Sequence edits in a minibinder against a nuclear transport factor 2 family protein

The target is a nuclear transport factor 2 family protein from Actinomycetota.

Target sequence: MSTRETVDRFLDALGRLEEHEEVDPLVELFADDVRVDTATATDALRGSDGARKLWQEDRELFRSVSSEFRNQVVEGDVAILEWQRTAEGQDGGDLSHPGVTVLEVDGDRIARFAVYFDAARLHVRKPG

Starting binder sequence: MSEEERRERYRERLEFLYRQLDSDKDLMEYLAKHLDPKNPAMKAIRERVIRSYKETEEAIKEIEEALR

Predicted starting complex, target first:
Amino acid sequence: MSTRETVDRFLDALGRLEEHEEVDPLVELFADDVRVDTATATDALRGSDGARKLWQEDRELFRSVSSEFRNQVVEGDVAILEWQRTAEGQDGGDLSHPGVTVLEVDGDRIARFAVYFDAARLHVRKPG
Amino acid sequence: MSEEERRERYRERLEFLYRQLDSDKDLMEYLAKHLDPKNPAMKAIRERVIRSYKETEEAIKEIEEALR
Repeated sequence: MSTRETVDRFLDALGRLEEHEEVDPLVELFADDVRVDTATATDALRGSDGARKLWQEDRELFRSVSSEFRNQVVEGDVAILEWQRTAEGQDGGDLSHPGVTVLEVDGDRIARFAVYFDAARLHVRKPG
Repeated sequence: MSEEERRERYRERLEFLYRQLDSDKDLMEYLAKHLDPKNPAMKAIRERVIRSYKETEEAIKEIEEALR
């Protein structure tokens, strides 16, 4: 399976998480020992259980969320995906912000997942 | 909101913005190492990251001034 095919499966699985809150298809694309890096965490999450926690917690912040993927670059085993996310928070506030996802692919699995986003447009406080 | 609460919220935001600068720098370095700079999609992504970095710097300066 090519890196492009893995990227396409990732995009489809992300859409299912966003539209239907189905997390398992996305987790299944990740290596058991995947490294997960986020812009907001002080510690990297590791393993497929860490990846599951990341996406479940992120999805739970929003009543609705949709990601539009724009520029995509695939070179070798690396993919870089630029997106715009629009969402409605649990409190009813709307947000829209860009971001970038890096995928490093090993065979049919994602070995590294990193998320970078433009925080200048966000109020990034956790709900109490 | 008390002045102490206002300053605490500013400090929390400042901490986040400094992490954002580190994140943007890391991404810029990653792009420089791994991708063809002539690719139009790569160019677009790099320009967005540079803009994010500059906007984050401006936000930091504003908050630091407000805390003085």

All structures and binding outcomes here are computed predictions rather than measurements.

Variant 1. The binder's second helix receives two edits, R to K at position 48 and T to D at position 56. R48 forms a salt bridge with target E82 and lies against P98, near the like-charged R70; T56 has no stable contact. According to the prediction, the variant binds much worse than the incumbent, the best design so far, which here is the starting sequence. No reliable bound arrangement emerges. Lysine may replace arginine's broad charged group poorly, or aspartate may be unwelcome near the acidic target D118.

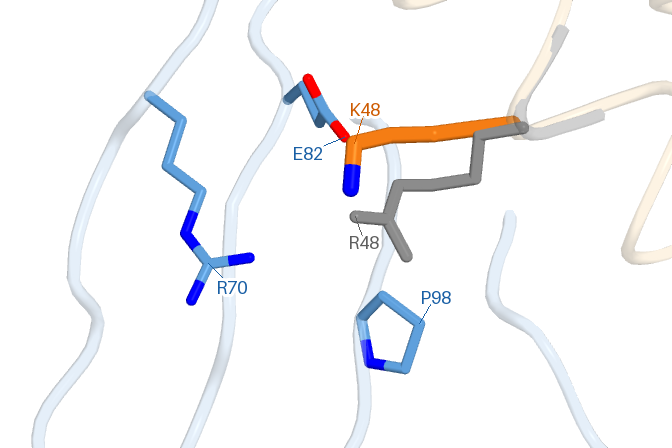
R to K at position 48, overlaid on the earlier design's pose near target R70, E82 and P98, with the old side chain gray, the new one orange and target residues blue. Here and below, any dashes link polar atoms that lie close in one sampled model; the text follows the consensus of the predictions, so the two can differ.

Variant 2. The edits are F to L at position 16, in the first helix, and A to L at position 41, in the second. F16 grazes target A119, and A41 rests against target N71. The pair is likely a setback. L41 extends to target V73, L16 only brushes target V124, and binder Y10 picks up target P127. Losing the aromatic ring at 16 may outweigh the added hydrophobic contact.

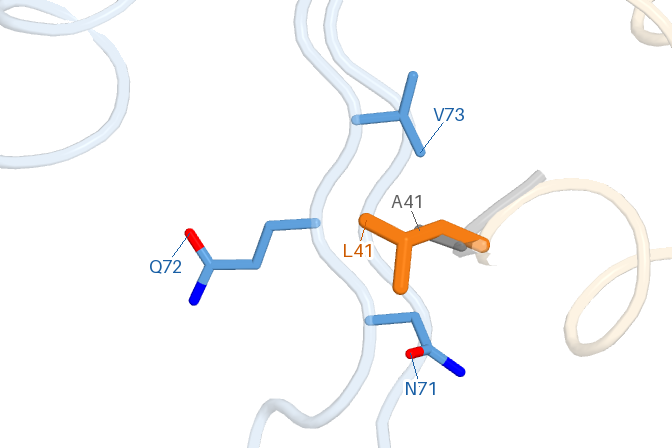
A to L at position 41, with target N71, Q72 and V73.

Variant 3. This variant changes S to K at position 23, L to F at position 27 and L to E at position 35. In the first helix, S23 meets target A39 and L27 covers target V100 and Y116; L35, in the connecting loop, has no stable contact. The model indicates impaired binding. F27 adds target V102, but K23 leaves A39 and only skims target T38 and Y116. E35 sits at the edge of target E75, where charge repulsion may contribute.

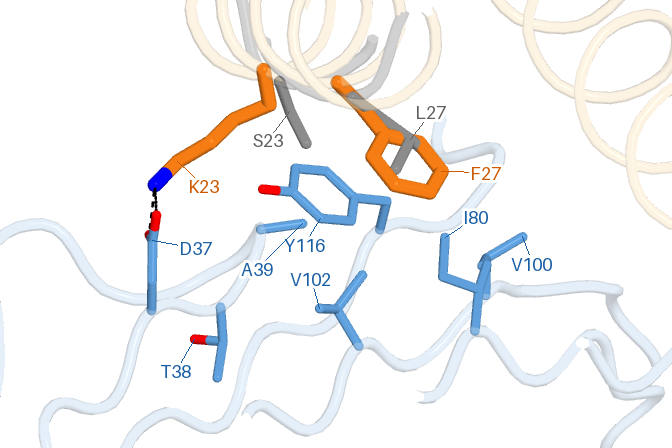
L to F at position 27 and S to K at position 23, with target T38, A39, V100, V102 and Y116.

Variant 4. The edits are R to E at position 9 and I to L at position 45. R9 makes no lasting contact, whereas I45, in the second helix, touches target N71, I80 and E82. The variant is predicted to bind worse than the incumbent. E9 stays off the target, and L45 retains only E82. Binder L31 also loses target I80, and binder A41 loses target N71. This suggests that isoleucine's branching suits the site, although the charge reversal could also matter.

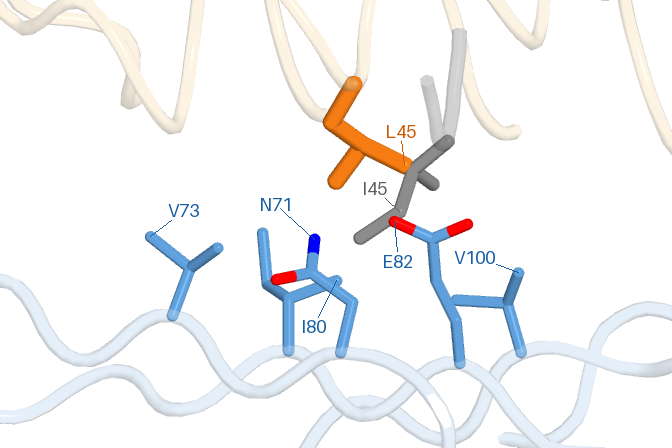
I to L at position 45, with target N71, I80 and E82.

Variant 5. The first helix changes F to K at position 16, L to I at position 31 and H to Y at position 34. F16 grazes target A119, L31 lies against target I80, and H34 lightly meets target E75 and V78. The combination is likely a major setback. The model cannot place the binder with confidence, so no new contacts explain the result. Loss of the ring at 16 and altered fit around I80 and V78 are both plausible causes.

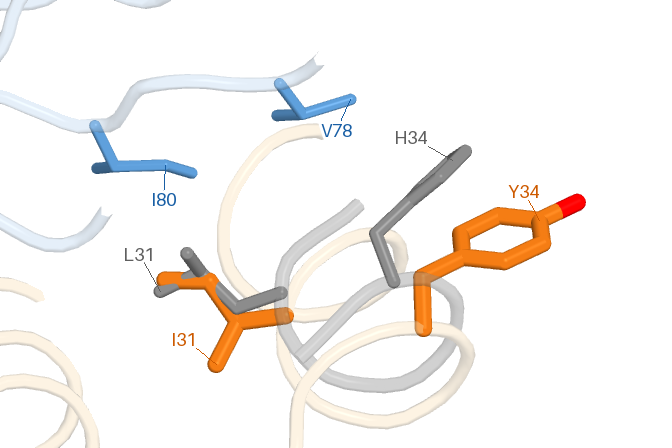
H to Y at position 34 and L to I at position 31, overlaid on the earlier design's pose near target V78 and I80.

Variant 6. The edits are S to Y at position 23, L to W at position 27 and A to H at position 44. S23 contacts target A39, L27 contacts target V100 and Y116, and A44, in the second helix, skims target N71. The model reports severely impaired binding. Y23 hydrogen-bonds to the target backbone at A39 and V115, W27 spreads to target V102, A114 and V115, and H44 hydrogen-bonds to target E82. However, binder Y30 loses target I80, and binder I45 loses target N71. The bulky rings may gain local contacts at the expense of how both helices sit.

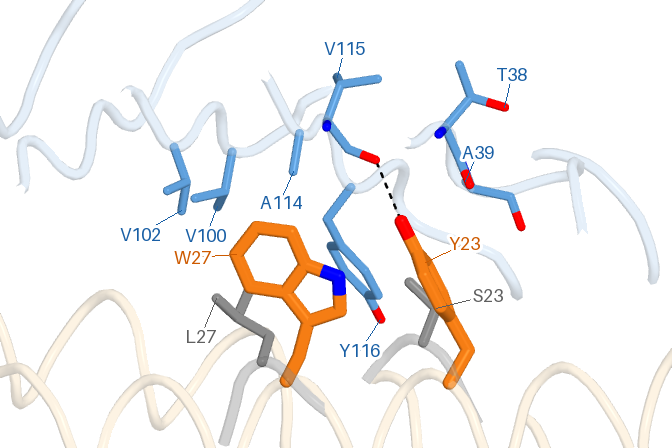
L to W at position 27 and S to Y at position 23, with target A39, V100, V102, V115 and Y116.

Variant 7. This variant changes R to Q at position 9, F to L at position 16 and N to R at position 39. R9 is off the interface, F16 grazes target A119, and the loop residue N39 brushes target V73 and E75. Predicted binding is weaker than the incumbent's. R39 contacts V73, hydrogen-bonds to the target V74 backbone and forms a salt bridge with E75, while Q9 and L16 make no stable contact. The new bridge does not account for the decline; F to L, shared with variant 2, is a suspect.

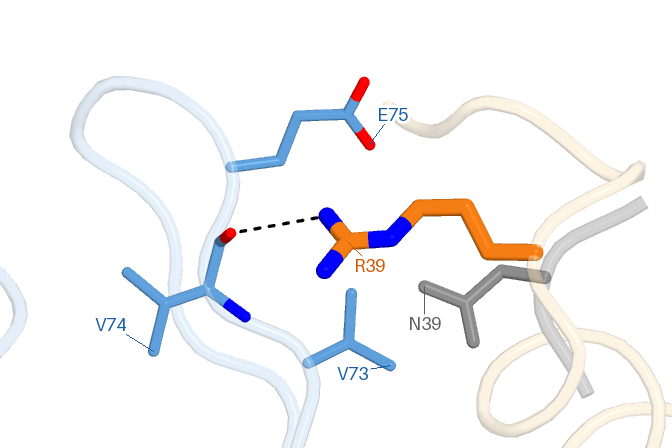
N to R at position 39, with target V73, V74 and E75.

Variant 8. The edits are F to Y at position 16 and D to T at position 36. F16 lightly touches target A119, and D36, in the loop, lies near the like-charged target E75. The pair is likely a wash, and the incumbent stays. Y16 meets target H123, and T36 replaces the charge conflict with hydrogen bonding to E75. The ring at 16 appears to tolerate a hydroxyl, and the repulsion at 36 may have cost little.

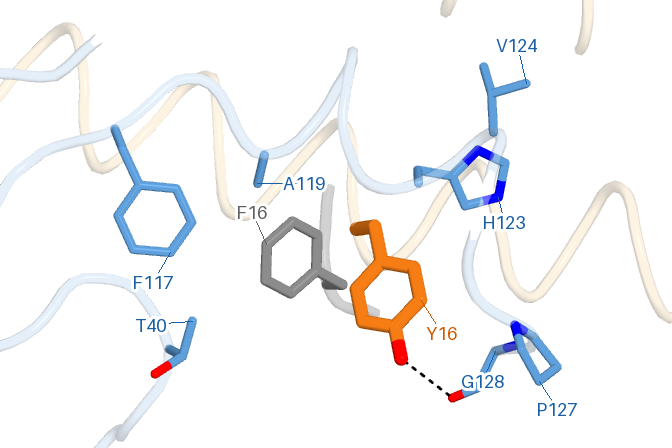
F to Y at position 16, with target A119, H123 and V124.

Variant 9. The edits are L to A at position 27 and I to A at position 45. L27 covers target V100 and Y116, and I45 meets target N71, I80 and E82. The model shows greatly impaired binding, with no dependable placement on the target. Shortening both side chains probably strips away central hydrophobic contact, although their separate contributions are unknown.

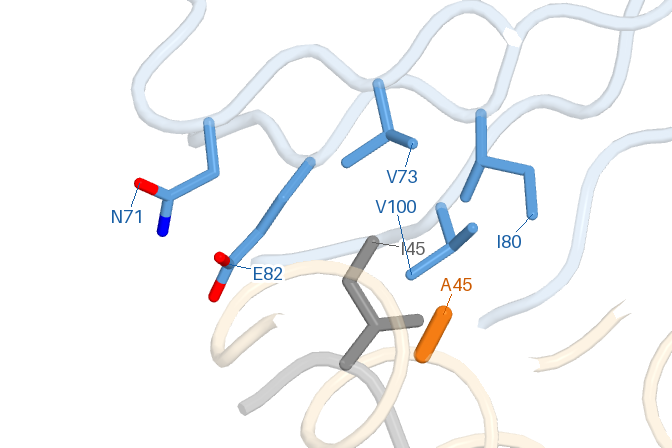
I to A at position 45, with target N71, I80 and E82.

Variant 10. The second helix changes S to F at position 52 and T to I at position 56. S52 touches target D118, and T56 has no stable partner. According to the prediction, the variant binds better, and it becomes the incumbent. F52 lies across target P98, G99, F117 and D118, while I56 brushes target A119 and A120. Binder R13 gains a hydrogen bond to the target A120 backbone, and binder Q20 shifts its backbone hydrogen bond from target F117 to A39. The ring probably covers surface that serine could not reach, though neither edit is tested alone.

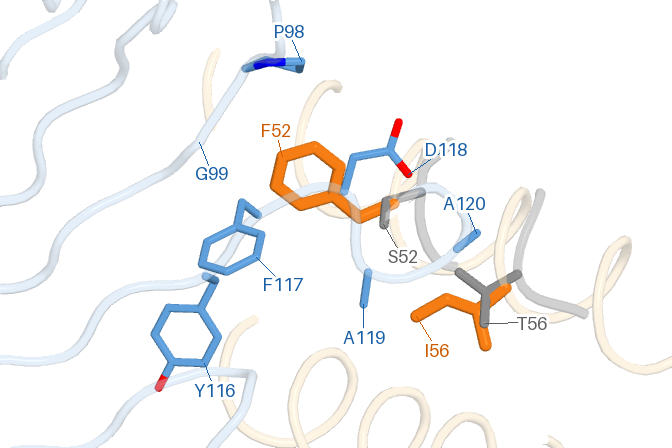
S to F at position 52 and T to I at position 56, with target P98, G99, F117, D118, A119 and A120.

Variant 11. The first helix changes Q to I at position 20 and Y to W at position 30. Q20 hydrogen-bonds to the target A39 backbone and touches A119. Y30 contacts target V78, I80 and V102 and hydrogen-bonds to E104. These edits are likely a major setback. The model finds no convincing complex. Isoleucine cannot make glutamine's side-chain hydrogen bond, and tryptophan is larger than tyrosine and lacks its hydroxyl, so either could be responsible.

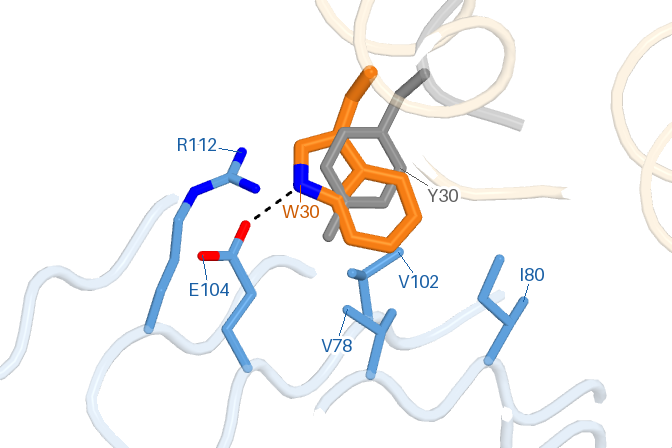
Y to W at position 30, with target V78, I80, V102 and E104.

Variant 12. The edits are R to E at position 13 and E to K at position 55. R13, in the first helix, hydrogen-bonds to the target A120 backbone and touches V124; E55, in the second, sits near the like-charged target D118. The modelled result is impaired binding. E13 loses stable contact, while K55 forms a salt bridge with D118 but approaches the positive target R121. Position 55 apparently trades one repulsion for another, leaving the loss at 13 uncompensated.

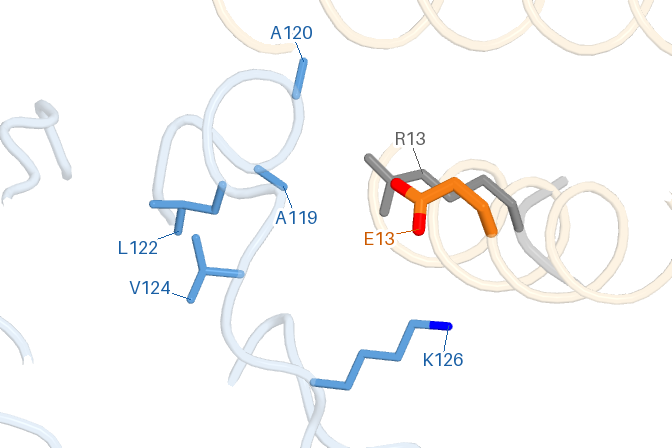
R to E at position 13, with target A120, V124 and K126.

Variant 13. This variant changes F to R at position 16 and A to K at position 41. F16 now rests against target A119, and A41 against target N71. The prediction has it binding worse than the incumbent. K41 keeps N71, but R16 makes no lasting contact, and binder Q20 loses its hold on target A39. The ring at 16 may help position this stretch of the first helix.

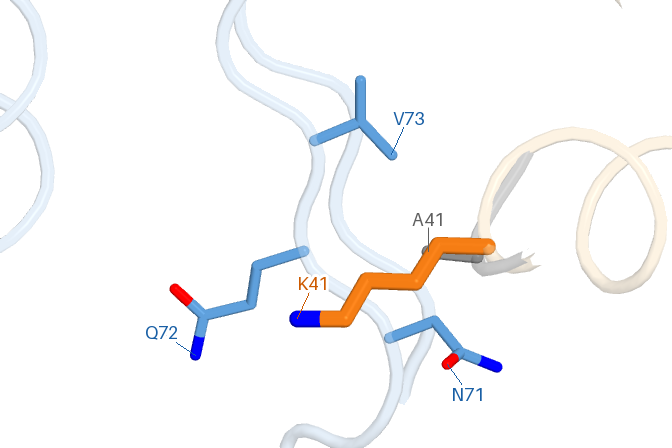
A to K at position 41, with target N71, Q72 and V73.

Variant 14. The edits are R to Y at position 13, L to F at position 35 and M to I at position 42. R13 engages target A120 and V124, L35 now contacts target V73, E75 and I80, and M42, in the second helix, grazes V73. The set is likely an improvement, and it becomes the incumbent. Y13 lies along target R125, K126 and P127, with binder Y10 and F16 joining at P127 and R125, respectively. F35 adds target V78 and A79 as binder Y30 gives up V78, and I42 settles against V73. Broader nonpolar coverage at both sites plausibly explains the gain, which cannot be assigned to one edit.

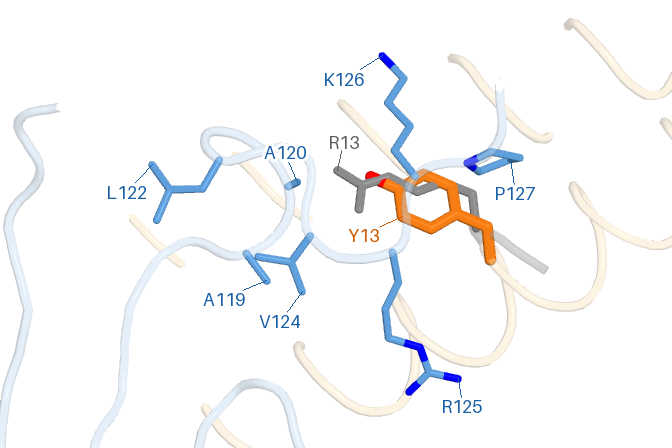
R to Y at position 13, with target A120, V124, R125, K126 and P127.

Variant 15. The edits are D to N at position 24 and A to E at position 44. D24, in the first helix, has no stable contact, and A44 skims target N71. The model indicates essentially unaltered binding, so the incumbent stays. N24 remains unengaged. E44 hydrogen-bonds to N71 but approaches the acidic target E82, effects that may cancel.

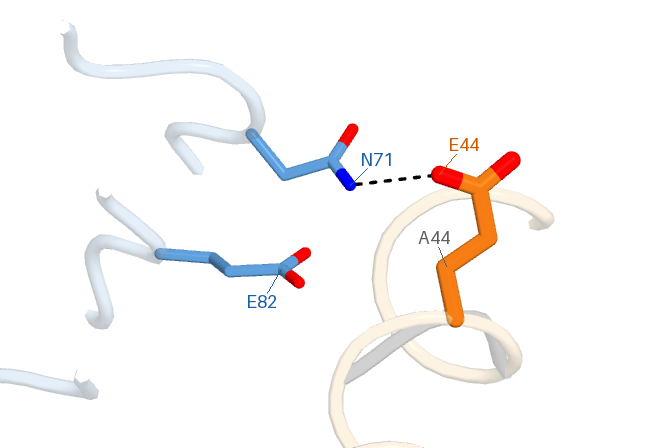
A to E at position 44, with target N71 and E82.

Variant 16. This variant changes F to Y at position 16, S to A at position 23 and E to H at position 55. F16 contacts target A119, V124 and R125, S23 grazes target Y116, and E55 lies against target D118. Predicted binding is about the same, and the edits are not kept. Y16 retains only A119, A23 fits against Y116, and H55 hydrogen-bonds to target D118 and R121. Binder I56 loses target A120, so small gains and losses may balance.

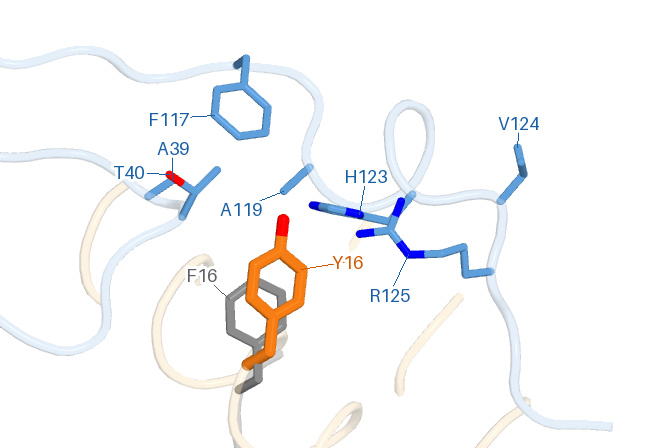
F to Y at position 16, with target A119, V124 and R125.

Variant 17. The edits are S to A at position 23, A to Q at position 41 and A to E at position 44. S23 brushes target Y116, A41 rests on target N71, and A44 only skims it. The combination is likely a wash and is not retained. A23 contacts Y116, Q41 adds target V73 and a hydrogen bond to the Q72 backbone, and E44 again bonds to N71 near target E82. Such hydrogen bonds may do little more than replace bonds to water.

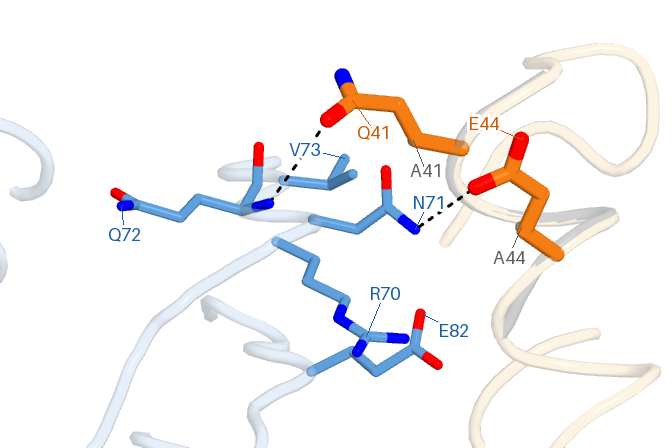
A to Q at position 41 and A to E at position 44, with target N71, Q72, V73 and E82.

Variant 18. The edits are F to Y at position 16 and A to E at position 44. F16 touches target A119, V124 and R125, and A44 grazes target N71. The model shows no appreciable change in binding, and the incumbent stands. Y16 preserves the ring's contacts and adds a hydrogen bond to the target A39 backbone, while E44 again bonds to N71 beside target E82. Both edits appear tolerated without adding a benefit.

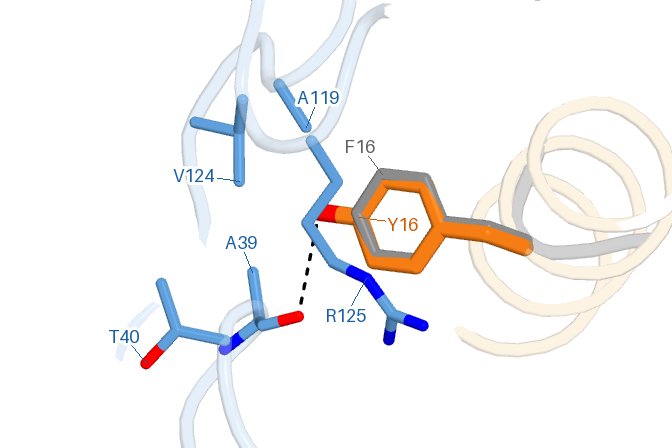
F to Y at position 16, with target A39, A119, V124 and R125.

The best design overall is variant 14, which carries F52 and I56 from variant 10 together with Y13, F35 and I42. It is predicted to bind far better than the starting design, and its interface is modelled with confidence.

Final binder sequence: MSEEERRERYREYLEFLYRQLDSDKDLMEYLAKHFDPKNPAIKAIRERVIRFYKEIEEAIKEIEEALR

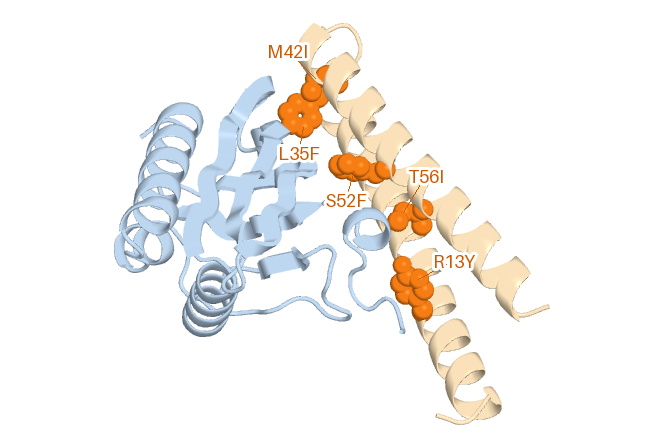
The final complex, with the target pale blue, the binder pale orange and side chains that differ from the start shown as orange spheres.

The predictions favor a binder with well-fitted hydrophobic side chains across the target's strands: leucine at 27 against target Y116, leucine at 31 against I80, and isoleucine at 45 against I80 and V100. Aromatic rings extend this coverage, with binder F35 over target V73, V78 and I80, F52 over P98 and F117, Y13 along R125 to P127, and phenylalanine or tyrosine at 16 beside A119. Isoleucines at 42 and 56 meet target V73 and A120. The favored polar residues are binder Q20 near target A39, Y30 bonded to target E104, and R48 paired with target E82. Every variant combines edits, so these preferences are inferences.

The predictions argue against losing the ring at 16, placing anything bulky at 23, shrinking or enlarging 27, reshaping 45, and introducing acidic residues at 13, 35 or 56. Extra hydrogen bonds or salt bridges at 36, 39, 41, 44 and 55 bring no predicted gain in the combinations tried. Both predicted improvements instead come with greater aromatic and nonpolar coverage around the existing interface.